The target is a DUF402 domain-containing protein from Eubacteriales, possibly a single domain of it: MKRKFLDGRNWTWLEKYTYEIKYIEDLFEGYISFLKIESVKEKLVVDYDDRPNVCLCDDGYKGLIFLPDHEKWCASAVFDREGKFVEIYFDIIKGAGVNEEEIPYFDDLYLDVVMTADTKLRILDEEELEEALEVGDITKEDYDMAYATSKKVIEEIIPNEAFTMDFFRRYLNQFESEK

The starting design was a 65-residue minibinder: QYYLNFDSLPEMKAAYDEYKRELEESEAAEEAGDEEGALSPPEEFDLVVALNFLRHLIAKAEAAQ

In silico complex, binder last:
């Protein structure tokens, strides 16, 4: 189980970037982080089953990481250098907190749900969740909660365009206007 | 696990309705404590994913009419 932070340190493909974190009270209450990406070590390119060579991150891209207080997921939205939506990535989490440097973090529970700009969903790391249960890294309660949360994300959170489209756009615009 | 290759909008809608009934039956079995009638978490999740994919296909087909 991996701990991930809202300051972008886990985005290991980044070379130079800045971040800003706020606590917000909106559709959800929680921490939102804006990553302004100046340069990457290497373009993050993935091949999806039905679409090869999808660029998920490059110089000038923008990231928003949202960690709500009372949910078991963390959502990361990516926009290209022109501000076009690229994808939203949901980490399913066991828990969250703030470290001694006041940086929000969460403990990743393996299972991930990704929606790309074509609105197609992809499920990641289900095999890792199964293995974690088998070796005793997680409890049956954690395992069942990971599936229940993933179901909620697909059935309730992703279809809510006020969140998946408008909320992240509003905060992108707000962060970029604060210069 | 679920058949998702359809040629027509009526077929897509019929599959959606069938899979939705299967999900609802599993959810009812779970609430009733019927372990044999309820899908396992990964089986239920496969069905949730399939329903979302069918919703996407149906929406795309309807927009093309």
């Amino acid at each position: 189980m991996k701990r991930k932070f809202l300051d972008g340190r886990n985005w290991t493909w980044l070379e130079k970037y800045t971040y800003e974190i706020k606590y917000i009270e909106d559709l959800f209450e929680g921490y939102i982080s804006f990553l302004k990406i100046e340069s990457v070590k290497e373009k993050l390119v993935v091949d999806y089953d039905d679409r090869p060579n999808v660029c998920l991150c490059d110089d000038g891209y923008k990231g928003l990481i949202f960690l709500p207080d009372h949910e078991k997921w963390c959502a990361s939205a990516v926009f290209d250098r022109e501000g076009k939506f690229v994808e939203i990535y949901f980490d399913i989490i066991k828990g969250a907190g703030v470290n001694e440097e006041e940086i929000p973090y969460f403990d990743d529970l393996y299972l991930d749900v990704v929606m790309t700009a074509d609105t197609k969903l992809r499920i990641l790391d289900e095999e890792e969740l199964e293995e974690a249960l088998e070796v005793g890294d997680i409890t049956k309660e954690d395992y069942d909660m990971a599936y229940a949360t993933s179901k909620k994300v697909i059935e309730e959170i992703i279809p809510n365009e006020a969140f998946t489209m408008d909320f992240f756009r509003r905060y992108l615009n707000q962060f970029e206007s604060e210069k | 696990q679920y058949y998702l290759n359809f040629d027509s909008l009526p077929e897509m809608k019929a599959a959606y309705d069938e899979y939705k009934r299967e999900l609802e039956e599993s959810e009812a079995a779970e609430e009733a404590g019927d372990e044999e009638g309820a899908l396992s978490p990964p089986e239920e999740f496969d069905l949730v994913v399939a329903l979302n994919f069918l919703r996407h296909l149906i929406a795309k087909a309807e927009a093309a009419q």

The site lay between a target strand carrying T119, L121 and I123 and a target helix carrying Y147, S150, K151, I154 and E155, with E126 nearby. The binder laid its second helix along this surface, from P41 and P42 at Y147, through F45, V48, V49 and N52, to H56 at T119. Residues numbered above 100 are always the target's, and the rest are the binder's. All structures and binding outcomes here were predicted by computation, not measured.

The first design carried L57→M and gave a predicted loss against the start, which remained the incumbent, or best design so far. L57, on the second helix, had no consistent target contact, and the variant could not be placed reliably, so the contacts leave this unexplained.

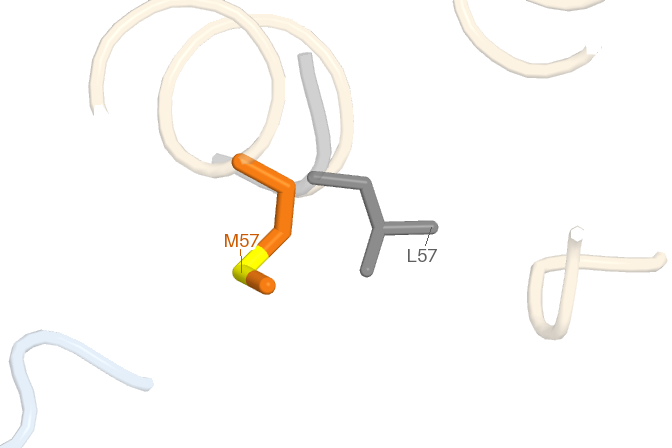
L57→M, with the old side chain gray and the new one orange; target residues, blue in close-ups, are too distant to be drawn here. In every panel, a dashed line is a polar contact in that particular model; the text goes by what most predictions agree on, which may be fewer bonds.

E27→K brought a large predicted loss. From the first helix, E27 had formed a salt bridge with the target's K151 while lying near E155. The variant had no dependable binding mode, but probably trading that bridge for repulsion cost more than any attraction to E155 could repay.

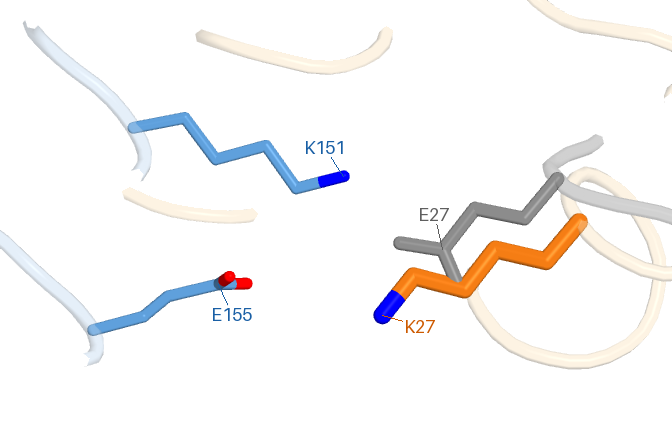
E27→K beside target residues K151 and E155.

Swapping V48→M, N52→F and H56→Q together produced a large predicted loss. V48 had rested against K151, I154 and E155, N52 had met L121 and I154, and H56 had hydrogen-bonded to T119. Bulkier side chains may have crowded the interface, but the new placement was uncertain and no single swap could be blamed.

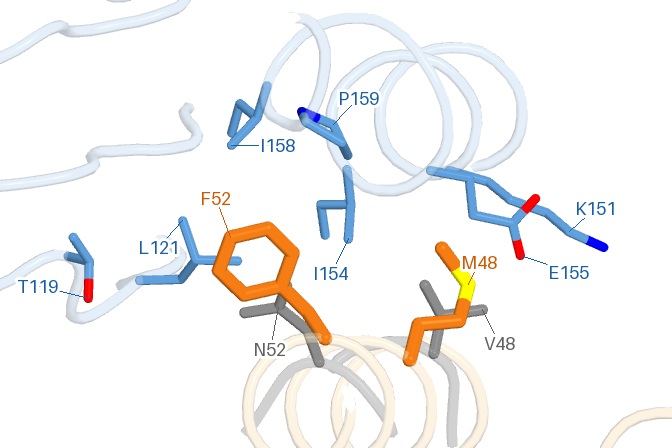
N52→F and V48→M, with target residues including L121, K151, I154 and E155.

For L23→I, P41→K and V48→I, the predicted loss was large. L23, on the first helix, had only grazed E155, whereas P41 had leaned on Y147 and V48 had sat against the target helix. Disturbing those closer fits seems the likelier cause, though no trustworthy complex emerged to show it.

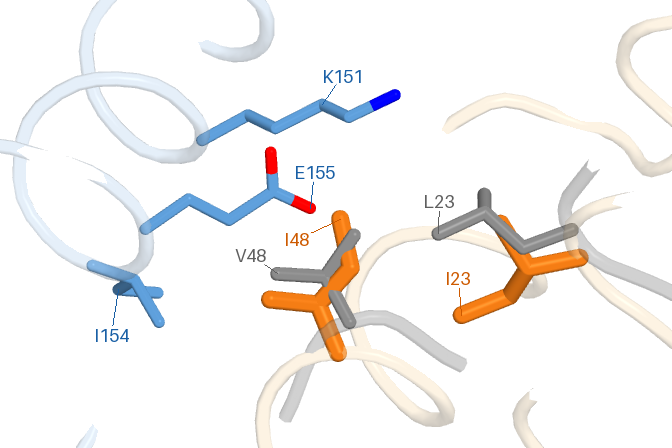
V48→I and L23→I near the target's K151, I154 and E155.

F45→I gave a large predicted gain and became the incumbent. The phenylalanine had lain among I123, Y147, S150 and I154, at the largely hydrophobic centre of the site. Isoleucine kept those partners and added K151, so the compact, branched side chain may have let this version of the helix seat more snugly.

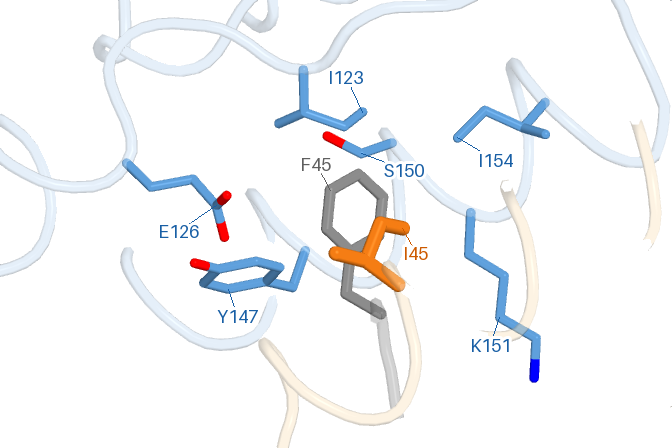
F45→I among target residues I123, Y147, S150, K151 and I154.

On that background, P42→K led to a large predicted loss. Like the proline, the lysine touched Y147, and it added a salt bridge to E126, so the contacts do not explain the result. Proline may have helped shape the beginning of the second helix in this design.

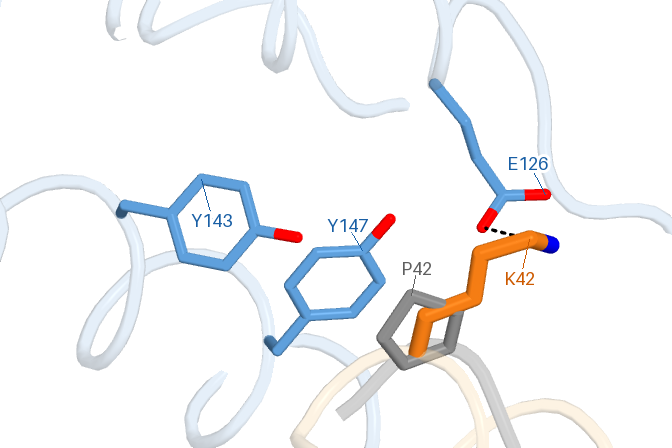
P42→K with the target's E126, Y143 and Y147.

The design combining P42→Y, V49→I and N52→K came out as a large predicted loss. The original residues had touched Y147, I123, and the L121 and I154 pair, respectively. A charge beside that hydrophobic pair could have been costly, but the swaps were not separated and the binder's position was left in doubt.

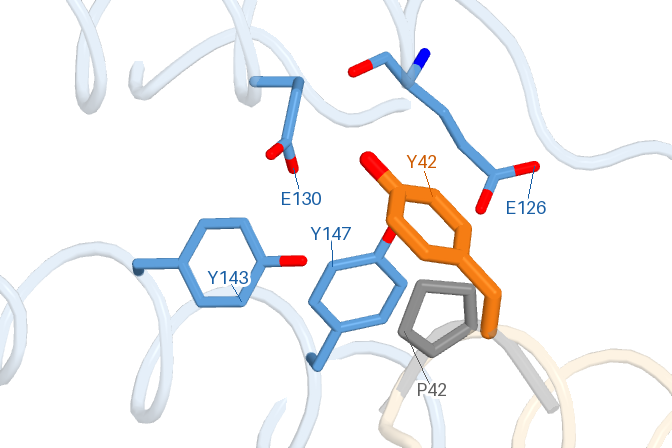
P42→Y, laid onto the earlier design's pose, with target residues E126, E130, Y143 and Y147.

E27→L, I45→M and V49→M together made a predicted loss. L27 gave up the salt bridge and only brushed K151, M45 kept the isoleucine's partners, and M49 shifted from I123 to L121, R122 and I154. A cost for losing the bridge would agree with E27→K, although either methionine may have contributed.

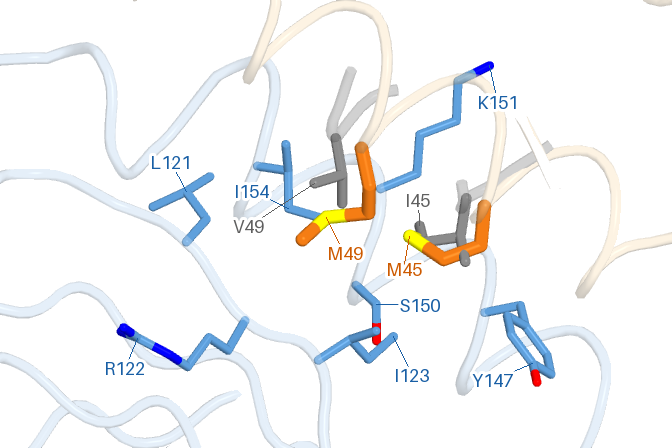
I45→M and V49→M, with target residues including L121, R122, I123, Y147 and I154.

With N52→I, the result was a predicted loss. Asparagine had reached both L121 and I154, while isoleucine touched only L121. Extra hydrophobicity was apparently not enough at this position between the target's strand and helix.

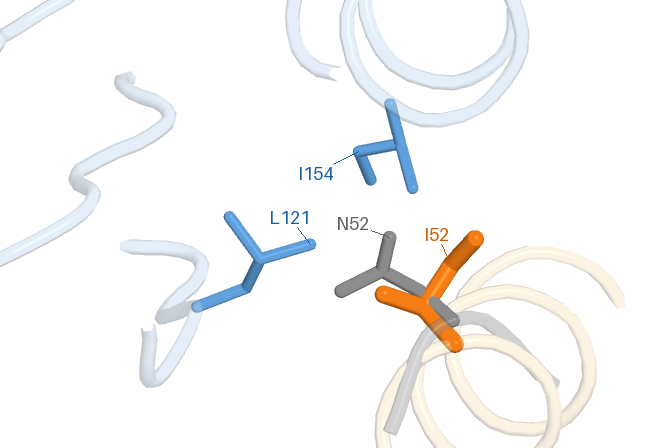
N52→I next to the target's L121 and I154.

H56→Q yielded a predicted gain and was carried forward with I45. In the incumbent, the histidine had merely rested against T119. Glutamine kept that contact and hydrogen-bonded to both the threonine and its backbone, suggesting that a flexible amide suited this polar end of the site.

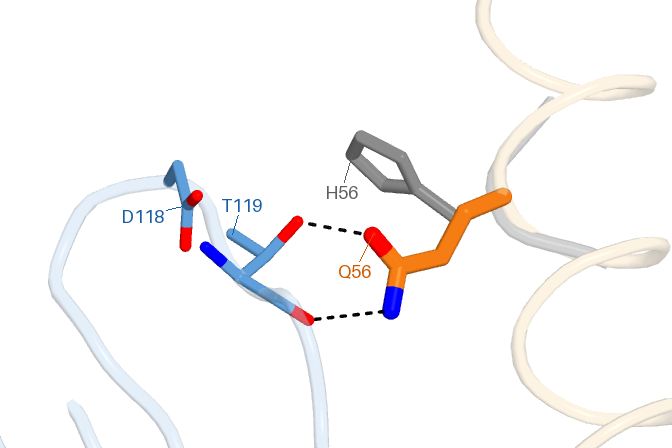
H56→Q beside target residues D118 and T119.

Next came P42→G, a predicted loss. Where proline had pressed against Y147, glycine only skimmed that ring and E126. Removing the side chain probably sacrificed packing, and it may also have loosened the helix.

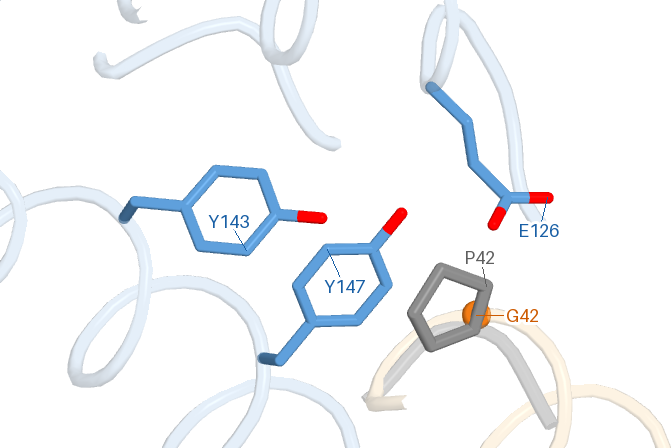
P42→G near the target's E126, Y143 and Y147.

Combining P42→K, I45→F and N52→Y delivered a predicted gain, and all three swaps passed into the incumbent. K42 kept the contact with Y147, while F45 retained I123, Y147, S150 and I154 but not K151. Where N52 had by now touched only L121, Y52 spanned T119, L121 and I154 and hydrogen-bonded to the T119 backbone. Elsewhere, the binder's F53 came onto L121, and P41 moved from Y143 and Y147 to D144. The tyrosine is a tempting explanation, but this design did not isolate it. Since P42→K alone had done badly and isoleucine had earlier beaten phenylalanine, the surrounding sequence probably mattered.

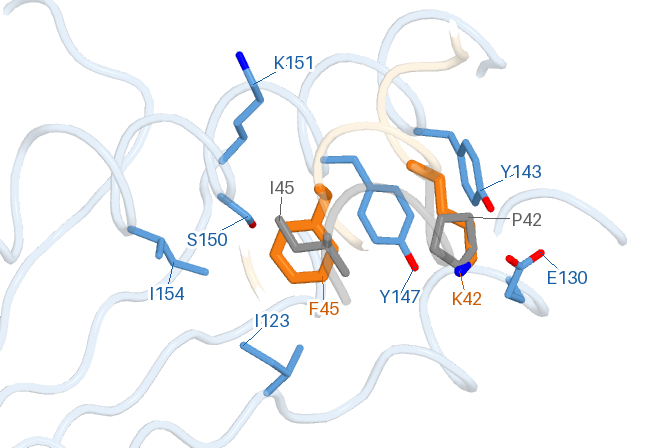
I45→F and P42→K, with target residues including I123, Y143, Y147, S150 and I154.

F45→L registered a predicted loss. Leucine stayed on Y147 and S150 and picked up K151, but let go of I123 and I154. Phenylalanine and isoleucine had each reached both, which suggests that this hydrophobic pair mattered more than touching K151.

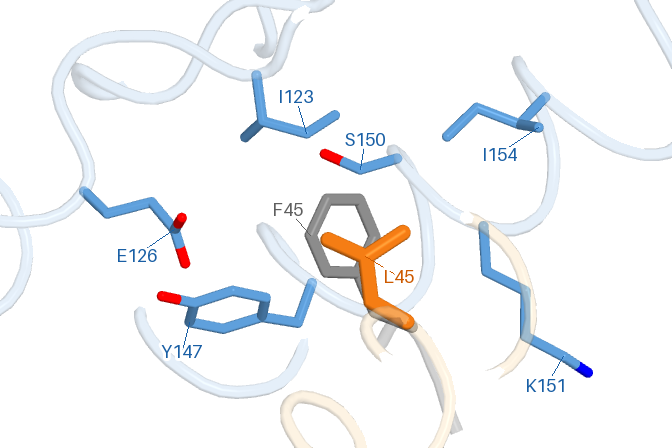
F45→L among the target's I123, Y147, S150, K151 and I154.

K42→H left predicted binding essentially unchanged, so the incumbent kept its lysine. Histidine preserved the packing against Y147 and added hydrogen bonds to Y143 and Y147. At the rim of the site, such bonds may do little more than replace those made with water.

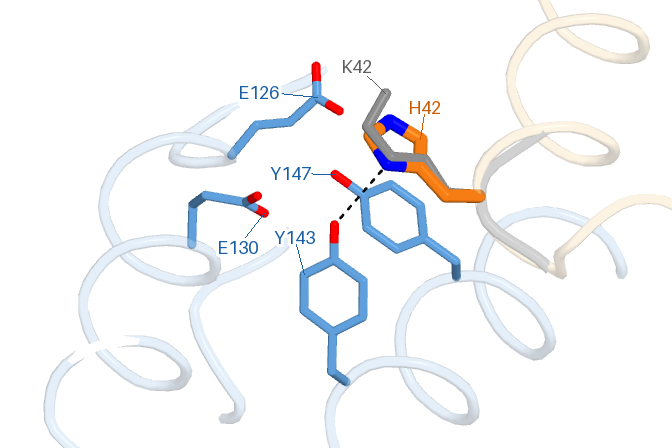
K42→H with target residues E126, E130, Y143 and Y147.

K42→A resulted in a predicted loss. Alanine still touched Y147, but its neighbours shifted: P41 met Y147, F45 met K151, and E44 stopped packing against K151. The contacts give no clear cause, though so small a side chain may have covered Y147 less well than lysine or histidine.

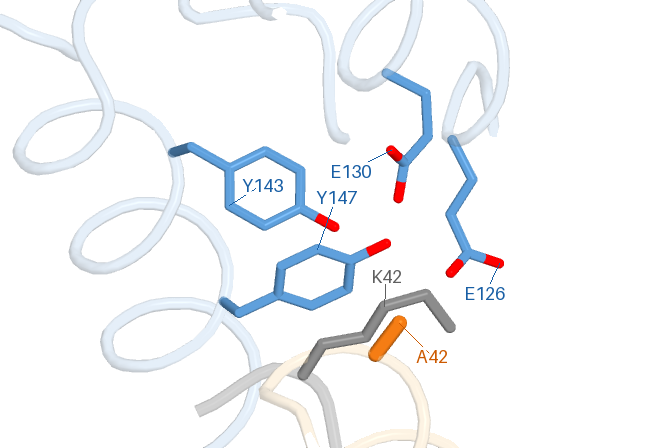
K42→A near the target's E126, E130, Y143 and Y147.

A design with V49→A, F53→I and L57→M was predicted to be about level with the incumbent and was not kept. A49 lost I123 and only just reached I154, I53 lost L121, and position 57 still had no lasting target contact. The packing from V49 and F53 therefore looked dispensable, unless a new contact between F45 and K151 compensated.

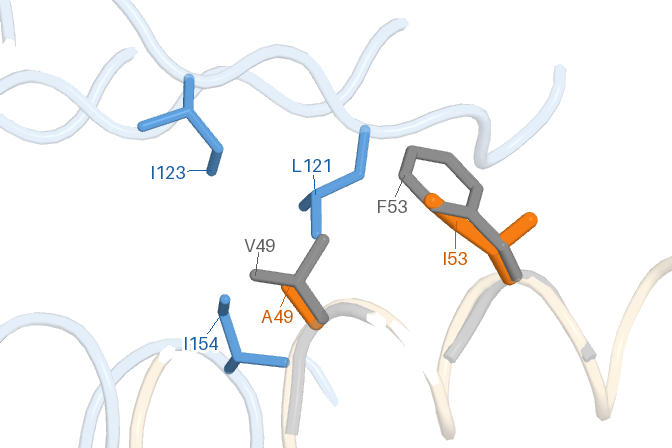
V49→A and F53→I with target residues L121, I123 and I154.

Y52→M caused a large predicted loss. Methionine held only L121, giving up I154 and both the packing and the backbone hydrogen bond at T119, and the binder's Q56 also lost a hydrogen bond to T119. This single swap showed that the tyrosine mattered, probably because its ring bridged strand and helix while its hydroxyl could engage the backbone.

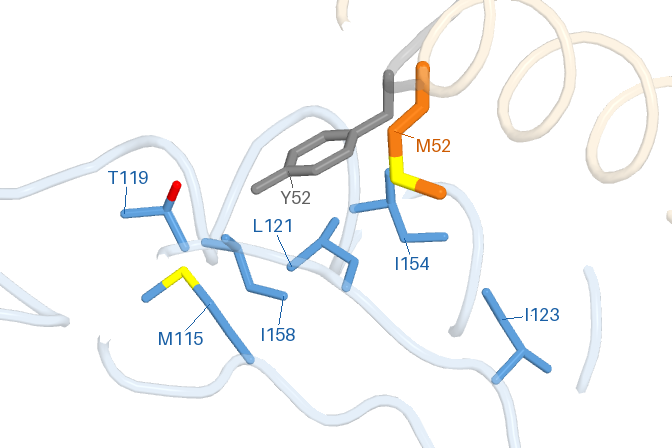
Y52→M among target residues including T119, L121, I123 and I154.

The best design overall was the incumbent formed by P42→K, I45→F and N52→Y: QYYLNFDSLPEMKAAYDEYKRELEESEAAEEAGDEEGALSPKEEFDLVVALYFLRQLIAKAEAAQ

It differed from the start by P42→K, N52→Y and H56→Q, with position 45 back at phenylalanine. Its predicted gain over the start was large, and its interface was modelled with confidence.

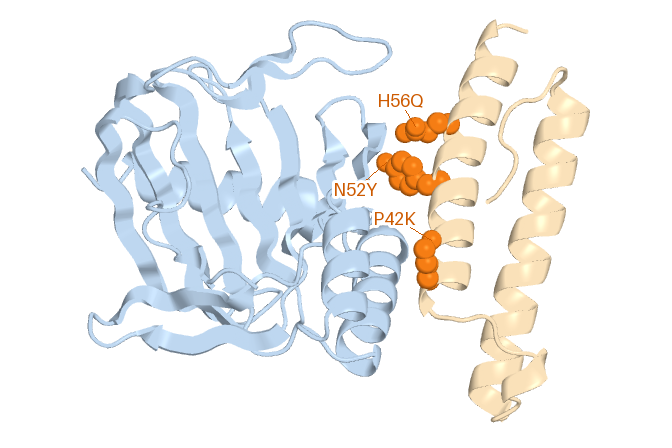
The final complex, with the target pale blue, the binder pale orange and the side chains changed from the start as orange spheres.

Taken together, the predictions favored a helix held at the hydrophobic centre of the site and at the target's T119. Binder position 45 wanted a hydrophobic side chain reaching I123 and I154 as well as Y147, as phenylalanine and isoleucine did. Position 52 did best with tyrosine and position 56 with glutamine, both hydrogen-bonding to the T119 backbone. Position 42 needed to cover Y147, but the choice depended on context: proline beat lysine early on, while lysine and histidine served about equally alongside F45, Y52 and Q56. The best design also kept E27 and E44 paired with K151 and V48 against the target helix, though E44 was never swapped and V48 never alone. The predictions argued against lysine at 27, glycine or alanine at 42, leucine at 45, and isoleucine or methionine at 52, and against assuming that an extra polar contact at the rim would help.